Client: The target is a DUF4440 domain-containing protein from Rhodobacterales.

Target sequence: MTTEDTLWATEELFWTQGADSARAMTAKGAVFVFPYPVGILQGDRIWREDLVAQRWRSVEFSERCDSRERNIAVLAYRASALREGEPGYEAYCTSSYLNDDGTWLRIMHQQTPLTGSHPS

Starting nanobody: QVQLVETGGGLVQAGGSLRLSCVASGGTDSITVVGWFRQAPGKERDFVAGIRTKLPITYYQDSVKGRFTISRDNAKNTVYLQMNSLKPEDTAVYYCKARLKYYGSSGDRDEVWGRGTLVTVSS

Co-folded model of the target and the binder:
Amino acid sequence: MTTEDTLWATEELFWTQGADSARAMTAKGAVFVFPYPVGILQGDRIWREDLVAQRWRSVEFSERCDSRERNIAVLAYRASALREGEPGYEAYCTSSYLNDDGTWLRIMHQQTPLTGSHPS
Amino acid sequence: QVQLVETGGGLVQAGGSLRLSCVASGGTDSITVVGWFRQAPGKERDFVAGIRTKLPITYYQDSVKGRFTISRDNAKNTVYLQMNSLKPEDTAVYYCKARLKYYGSSGDRDEVWGRGTLVTVSS
Repeated sequence: MTTEDTLWATEELFWTQGADSARAMTAKGAVFVFPYPVGILQGDRIWREDLVAQRWRSVEFSERCDSRERNIAVLAYRASALREGEPGYEAYCTSSYLNDDGTWLRIMHQQTPLTGSHPS
Repeated sequence: QVQLVETGGGLVQAGGSLRLSCVASGGTDSITVVGWFRQAPGKERDFVAGIRTKLPITYYQDSVKGRFTISRDNAKNTVYLQMNSLKPEDTAVYYCKARLKYYGSSGDRDEVWGRGTLVTVSS
């Protein structure tokens, strides 16, 4: 395992791994902002079974940019995601990470769908 | 209760190698990250390397990149730190730490530390 851009690899796994894996990469008090009607979730509410969607089979990131300062990193990107039996989902996304004792935890995530795109 | 035991420390000459082991027991399915830290006399405990137990992600302090390698054997609940090209400044007590899954609204600590193993690198 190399030290090349670990955060972008982490972000891809966030989309394609199950909820247990995503939760393990996420801070206890993290804030997620999902498209209406789900809205703003914090902490345990992010991981409720009635809100956990099917896993995405694949995701591709484009228009990537990031800002990294000391122990904080923000990734921004356009996600193009696919899962079984559904049209593709397109969104502009951000994730913010905190370096906590040498390892990175997501503290915020937001999705803004492109017109006509829906995650569920 | 998760417990961690470090082994593999000892005395080695500069340029030499050592392999540290961190063996976990008790509730190990809750472990999400294992990290190695070190503390030299009179100094604060510093991060060295970390590995996620269920994902292919590793972390390294810049000063050890290329010399140290962290790895895991999940079947044995063991995380290894291979230390090559050792320098006197690597002398420290090495500790492993496990971060645990959060399962509720508790404010309890979500980490466990081992007791440490001493590494001495002589010039």

Consultant: All structures and binding effects here come from computation, not measurement.

Client: Numbering each chain sequentially, would G107->D in the nanobody's CDR3 be expected to raise or lower binding?

Consultant: Raise it, most likely. G107 only grazes the target's K28, and the aspartate makes no lasting contact, so the contacts don't explain the gain. The mutation is kept, and this variant becomes the parent for the next round.

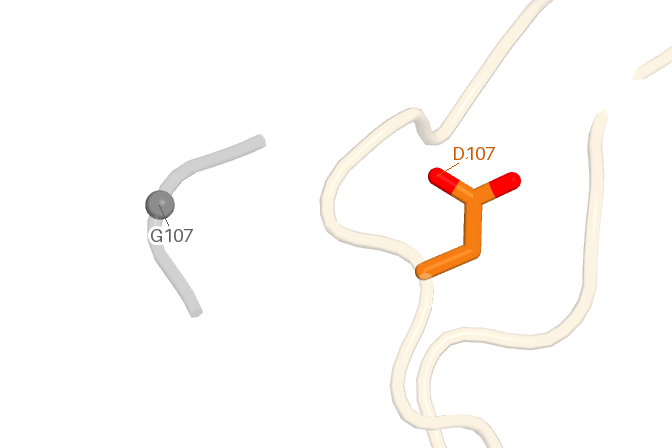
G107->D, with the old binder laid onto the new pose and no target residue near enough to draw; close-ups show old side chains gray, new ones orange and target residues blue. These views use one predicted model apiece and draw its polar contacts as dashes; the text goes by what most predictions agree on, which may be fewer bonds.

Client: What is the expected affinity change for V33->P, in CDR1?

Consultant: A large decrease. V33 just brushes the target's T103, yet with proline there is no reliable pose. Proline restricts the backbone and removes its amide hydrogen, so I suspect a distorted loop.

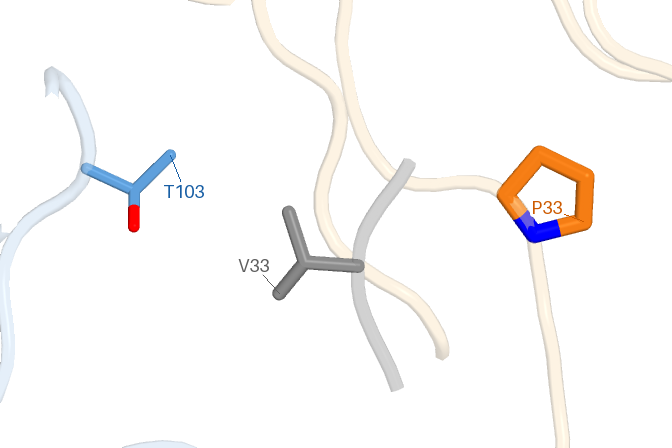
V33->P, laid onto the earlier design's pose, with the target's T103.

Client: Is T32->R, next door, expected to be affinity-enhancing or affinity-reducing?

Consultant: Expected to be strongly reducing. Both side chains rest against the target's A24, but the binder's P56 loses its contact with target L13. A long, charged residue may fit poorly here and shift the binder.

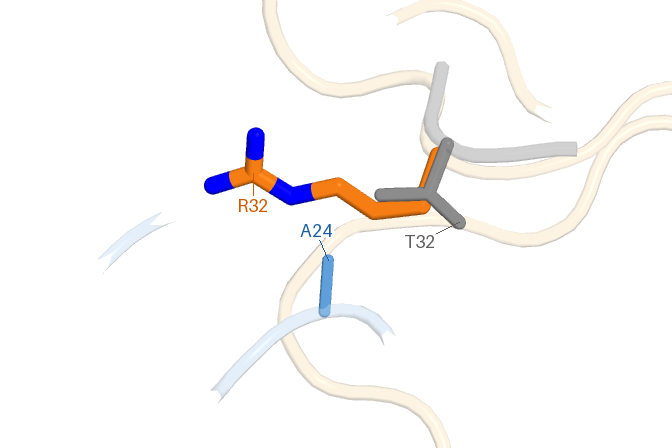
T32->R with the target's A24.

Client: Is the L55->I variant, in CDR2, predicted to be the better binder?

Consultant: No, predicted comparable. Leucine lies against the target's Q17, S21 and M25. Isoleucine keeps M25 and trades the others for L13, while the binder's I57 picks up target A9. It looks like an even exchange of packing, and L55 stays.

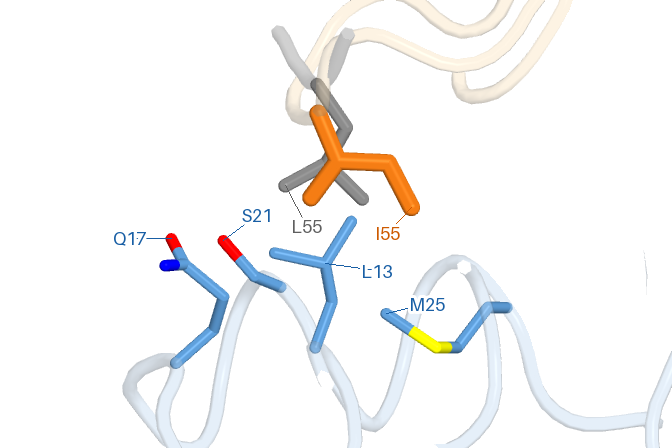
L55->I with the target's L13, Q17, S21 and M25.

Client: Relative to the parent, would Y103->R in CDR3 be expected to raise or lower binding?

Consultant: Lower it sharply, most likely. The tyrosine leans on the target's R23, and the arginine variant finds no convincing pose. Repulsion between the positive charges is a plausible cause.

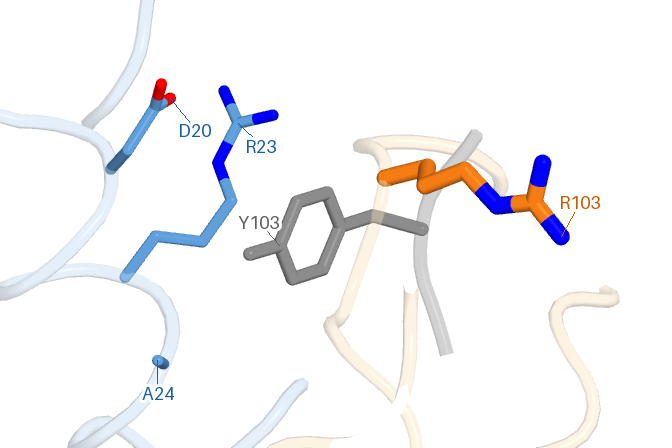
Y103->R with the target's D20, R23 and A24.

Client: What affinity change is expected for Y59->H, in CDR2?

Consultant: A large decrease. Y59 sits against the target's T6, T103 and W104, spanning a helix and a strand. With histidine, the complex can't be modelled confidently. Its smaller, more polar ring probably can't cover the same surface.

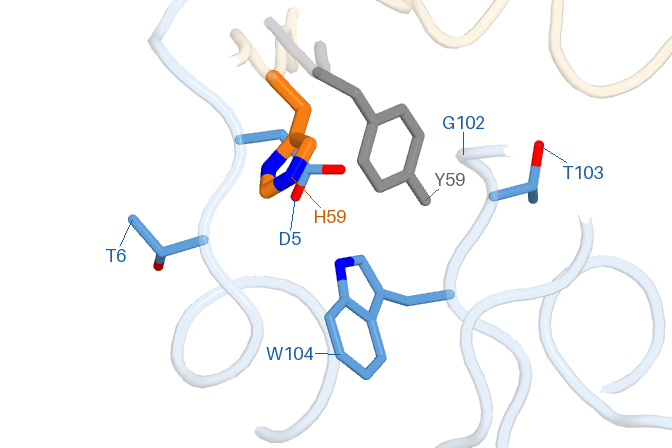
Y59->H with the target's D5, T6, G102, T103 and W104.

Client: Is R52->F, also in CDR2, expected to enhance or reduce affinity?

Consultant: Expected to enhance it. Arginine hydrogen-bonds to the backbone of the target's A24 and W104 and touches M25. Phenylalanine gives up those bonds, keeps M25 and reaches L105, though the binder's L55 loses target Q17. Methionine and leucine are nonpolar, so a ring may suit them better than a charge that is costly to bury. F52 joins D107 in the parent.

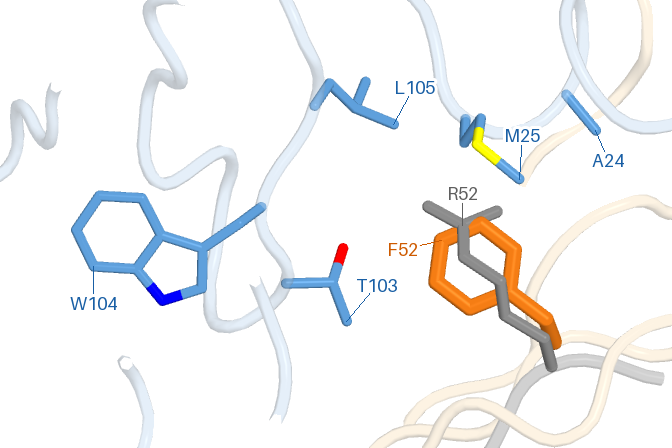
R52->F with the target's A24, M25, T103, W104 and L105.

Client: Is Y102->M, in CDR3, predicted to give the better binder?

Consultant: No, predicted comparable. Tyrosine packs against the target's K28, whereas methionine hardly reaches it. That contact seems to contribute little, and the parent keeps Y102.

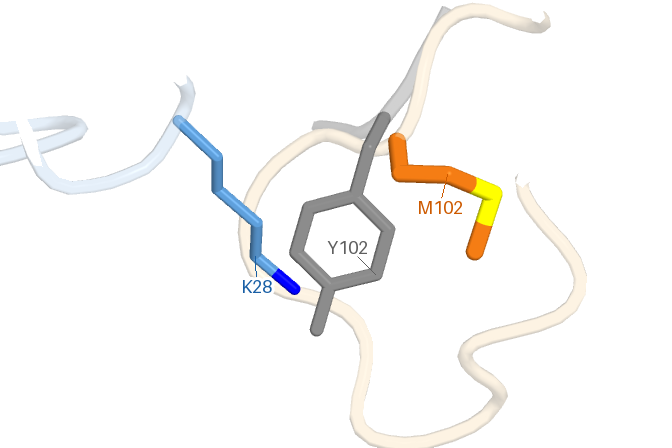
Y102->M with the target's K28.

Client: Would F52->L be expected to raise or lower binding?

Consultant: Lower it a great deal, most likely. Leucine retains the target's M25 but loses L105. Being nonpolar is apparently not enough. Arginine and phenylalanine both extend to the target strand bearing W104 and L105, so reach may be what leucine lacks.

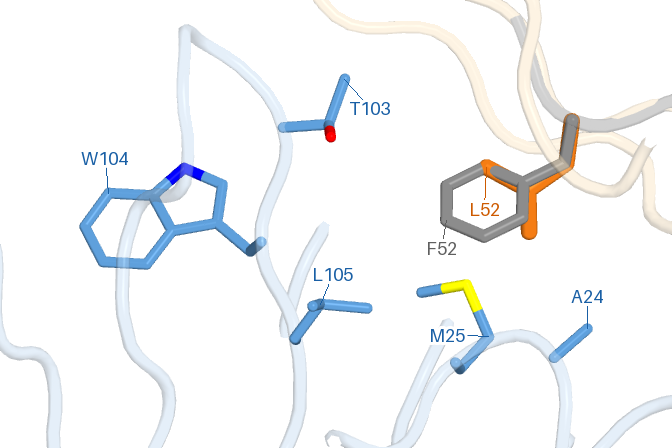
F52->L with the target's A24, M25, T103, W104 and L105.

Client: What is the expected affinity change for P56->I, in CDR2?

Consultant: A large decrease. Proline nestles against the target's L13, while isoleucine, although hydrophobic, holds no steady contact. The proline ring may set the turn that presents this loop to the target.

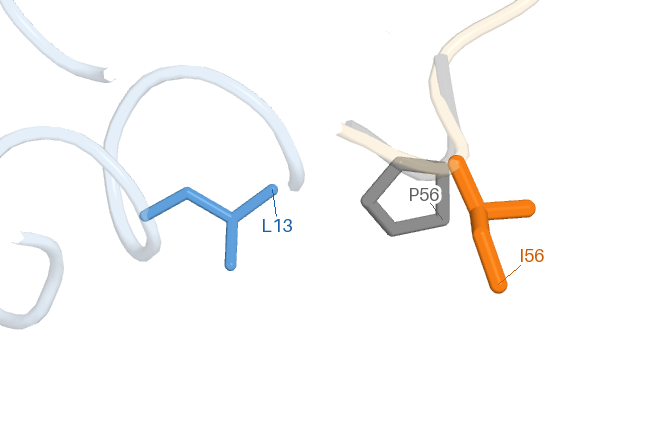
P56->I with the target's L13.

Client: Is Y59->N expected to be affinity-enhancing or affinity-reducing?

Consultant: Expected to be reducing. In place of tyrosine's packing on the target's T6, T103 and W104, asparagine only skims G102 and W104. The binder's F47 loses target T103, and F52 shifts from L105 to T103. A short, polar side chain seems to leave this site underfilled and unsettle its neighbours.

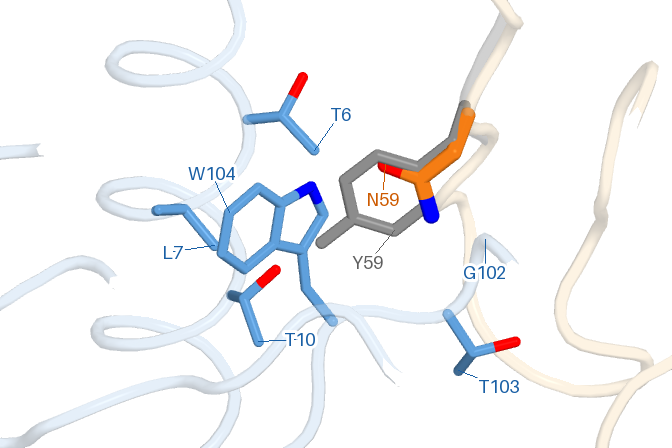
Y59->N with the target's T6, L7, T10, G102, T103 and W104.

Client: Is the Y59->R variant predicted to be the better binder?

Consultant: No, predicted far worse, with no dependable pose. Arginine has length, but it presumably can't replace a broad aromatic face against the target's T6, T103 and W104, and it brings a charge too.

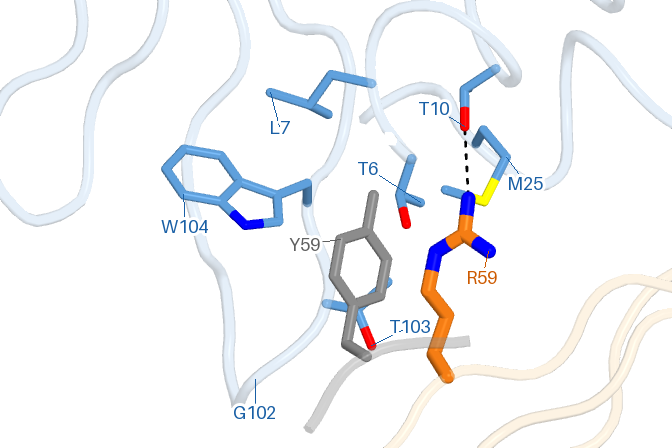
Y59->R with the target's T6, L7, T10, M25, G102, T103 and W104.

Client: Would Y102->W be expected to raise or lower binding relative to the parent?

Consultant: Neither; it would likely leave binding unchanged. Tryptophan lies against the target's K28 as tyrosine does. Taken with methionine, this suggests a tolerant position where extra ring area buys nothing. Y102 remains.

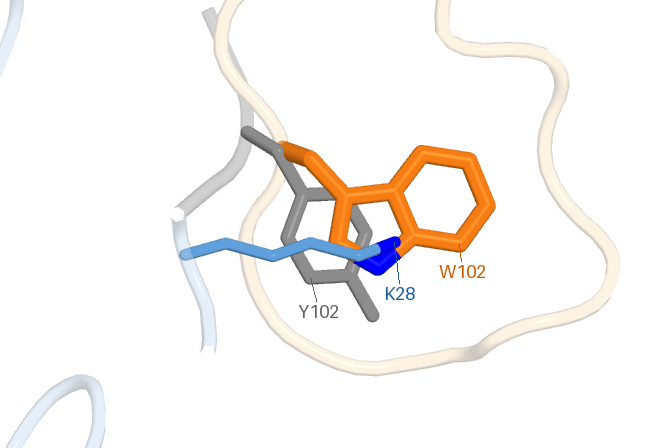
Y102->W with the target's K28.

Client: What is the expected affinity change for Y59->E?

Consultant: A large decrease. Tyrosine's fit against the target's T6, T103 and W104 gives way to an uncertain pose. Both charges and both neutral polar replacements fare worse, which points to a need for the large, mostly nonpolar ring.

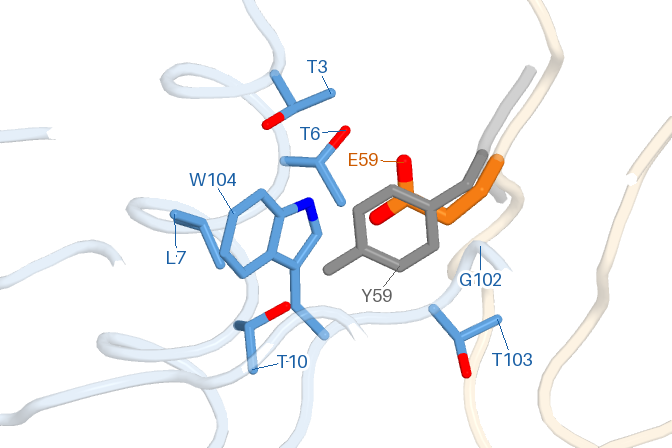
Y59->E with the target's T3, T6, L7, T10, G102, T103 and W104.

Client: Is Y103->D expected to be enhancing or reducing for affinity?

Consultant: Expected to be neither. Aspartate gives up tyrosine's packing on the target's R23 and forms no stable salt bridge in return. The ring thus looks dispensable, which suggests that arginine's trouble here comes from its charge or length. The parent keeps Y103.

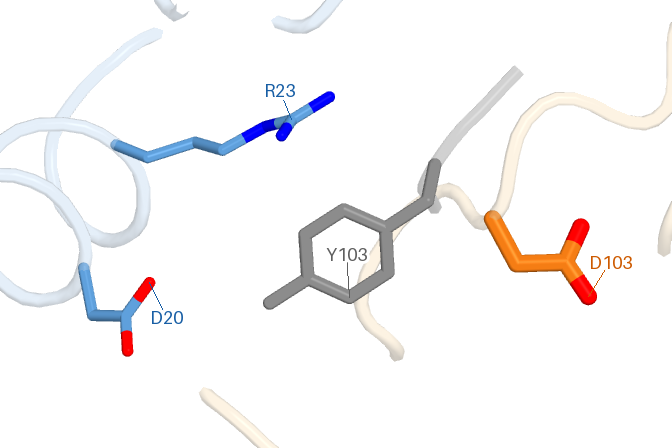
Y103->D with the target's D20 and R23.

Client: Is the P56->V variant predicted to bind better?

Consultant: No, predicted far worse. Valine loses proline's contact with the target's L13, and the binder's I57 comes away from target T10. Valine is close to proline in size, so this and isoleucine together suggest that backbone shape is what counts.

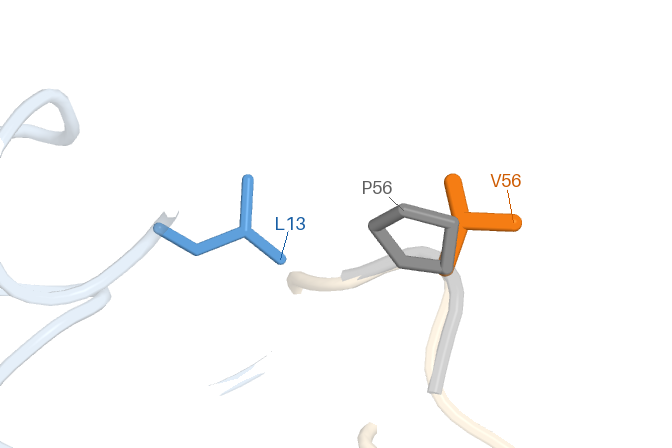
P56->V with the target's L13.

Client: Would I57->R, in CDR2, be expected to raise or lower binding?

Consultant: Lower it greatly, most likely. Isoleucine fits against T10 and L13 on a target helix, and with arginine no trustworthy pose emerges. A charged group is probably unwelcome on that largely nonpolar surface.

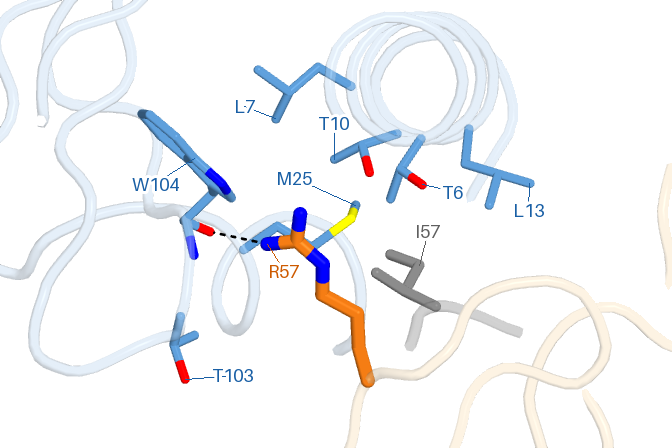
I57->R with the target's T6, L7, T10, L13, M25, T103 and W104.

Client: What is the expected affinity change for K101->L, in CDR3?

Consultant: An increase. Lysine has no settled contact, whereas leucine packs against the target's R23. The binder's R99 gains hydrogen bonds to the backbone of target A24 and T26 and drops its salt bridge with D100, while Y102 leaves target K28. Removing a positive charge near R23 may let the loop settle differently. L101 is kept.

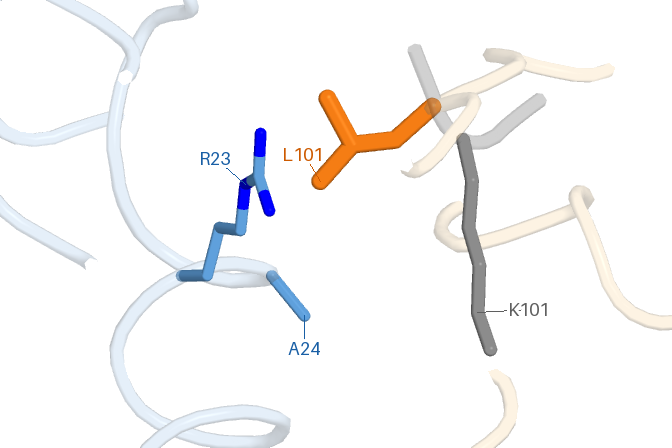
K101->L with the target's R23 and A24.

Client: Which design comes out best overall?

Consultant: The one carrying G107->D/R52->F/K101->L. It is predicted to bind far better than the start, with a confidently modelled interface.

Final sequence: QVQLVETGGGLVQAGGSLRLSCVASGGTDSITVVGWFRQAPGKERDFVAGIFTKLPITYYQDSVKGRFTISRDNAKNTVYLQMNSLKPEDTAVYYCKARLLYYGSSDDRDEVWGRGTLVTVSS

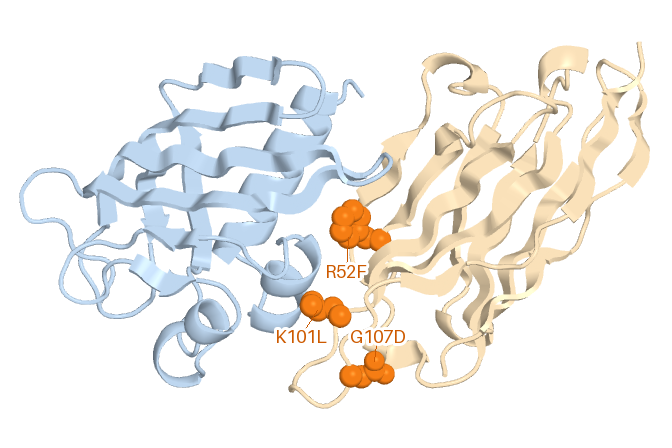
The whole final complex, with the target pale blue, the binder pale orange and side chains that differ from the start as orange spheres.

Client: So what does this target want from a binder?

Consultant: The predictions favor a hydrophobic, aromatic CDR2. That means phenylalanine at 52 spanning the target's M25 and L105, proline at 56 against L13, isoleucine at 57 against T10 and L13, and tyrosine at 59 over T6, T103 and W104. Position 55 accepts leucine or isoleucine against M25.

In CDR3, they favor leucine over lysine at 101, beside the target's R23, and aspartate over glycine at 107, for reasons unclear. Position 102 is tolerant, and 103 accepts tyrosine or aspartate. The binder's R99 bonds to the target backbone, K97 forms a salt bridge with target D101, and framework residues F37 and F47 pack on that same aspartate, though none of these is tested by mutation.

They disfavor arginine at binder positions 32, 57 and 103, proline at 33, leucine at 52, branched replacements for P56, and smaller polar or charged replacements for Y59.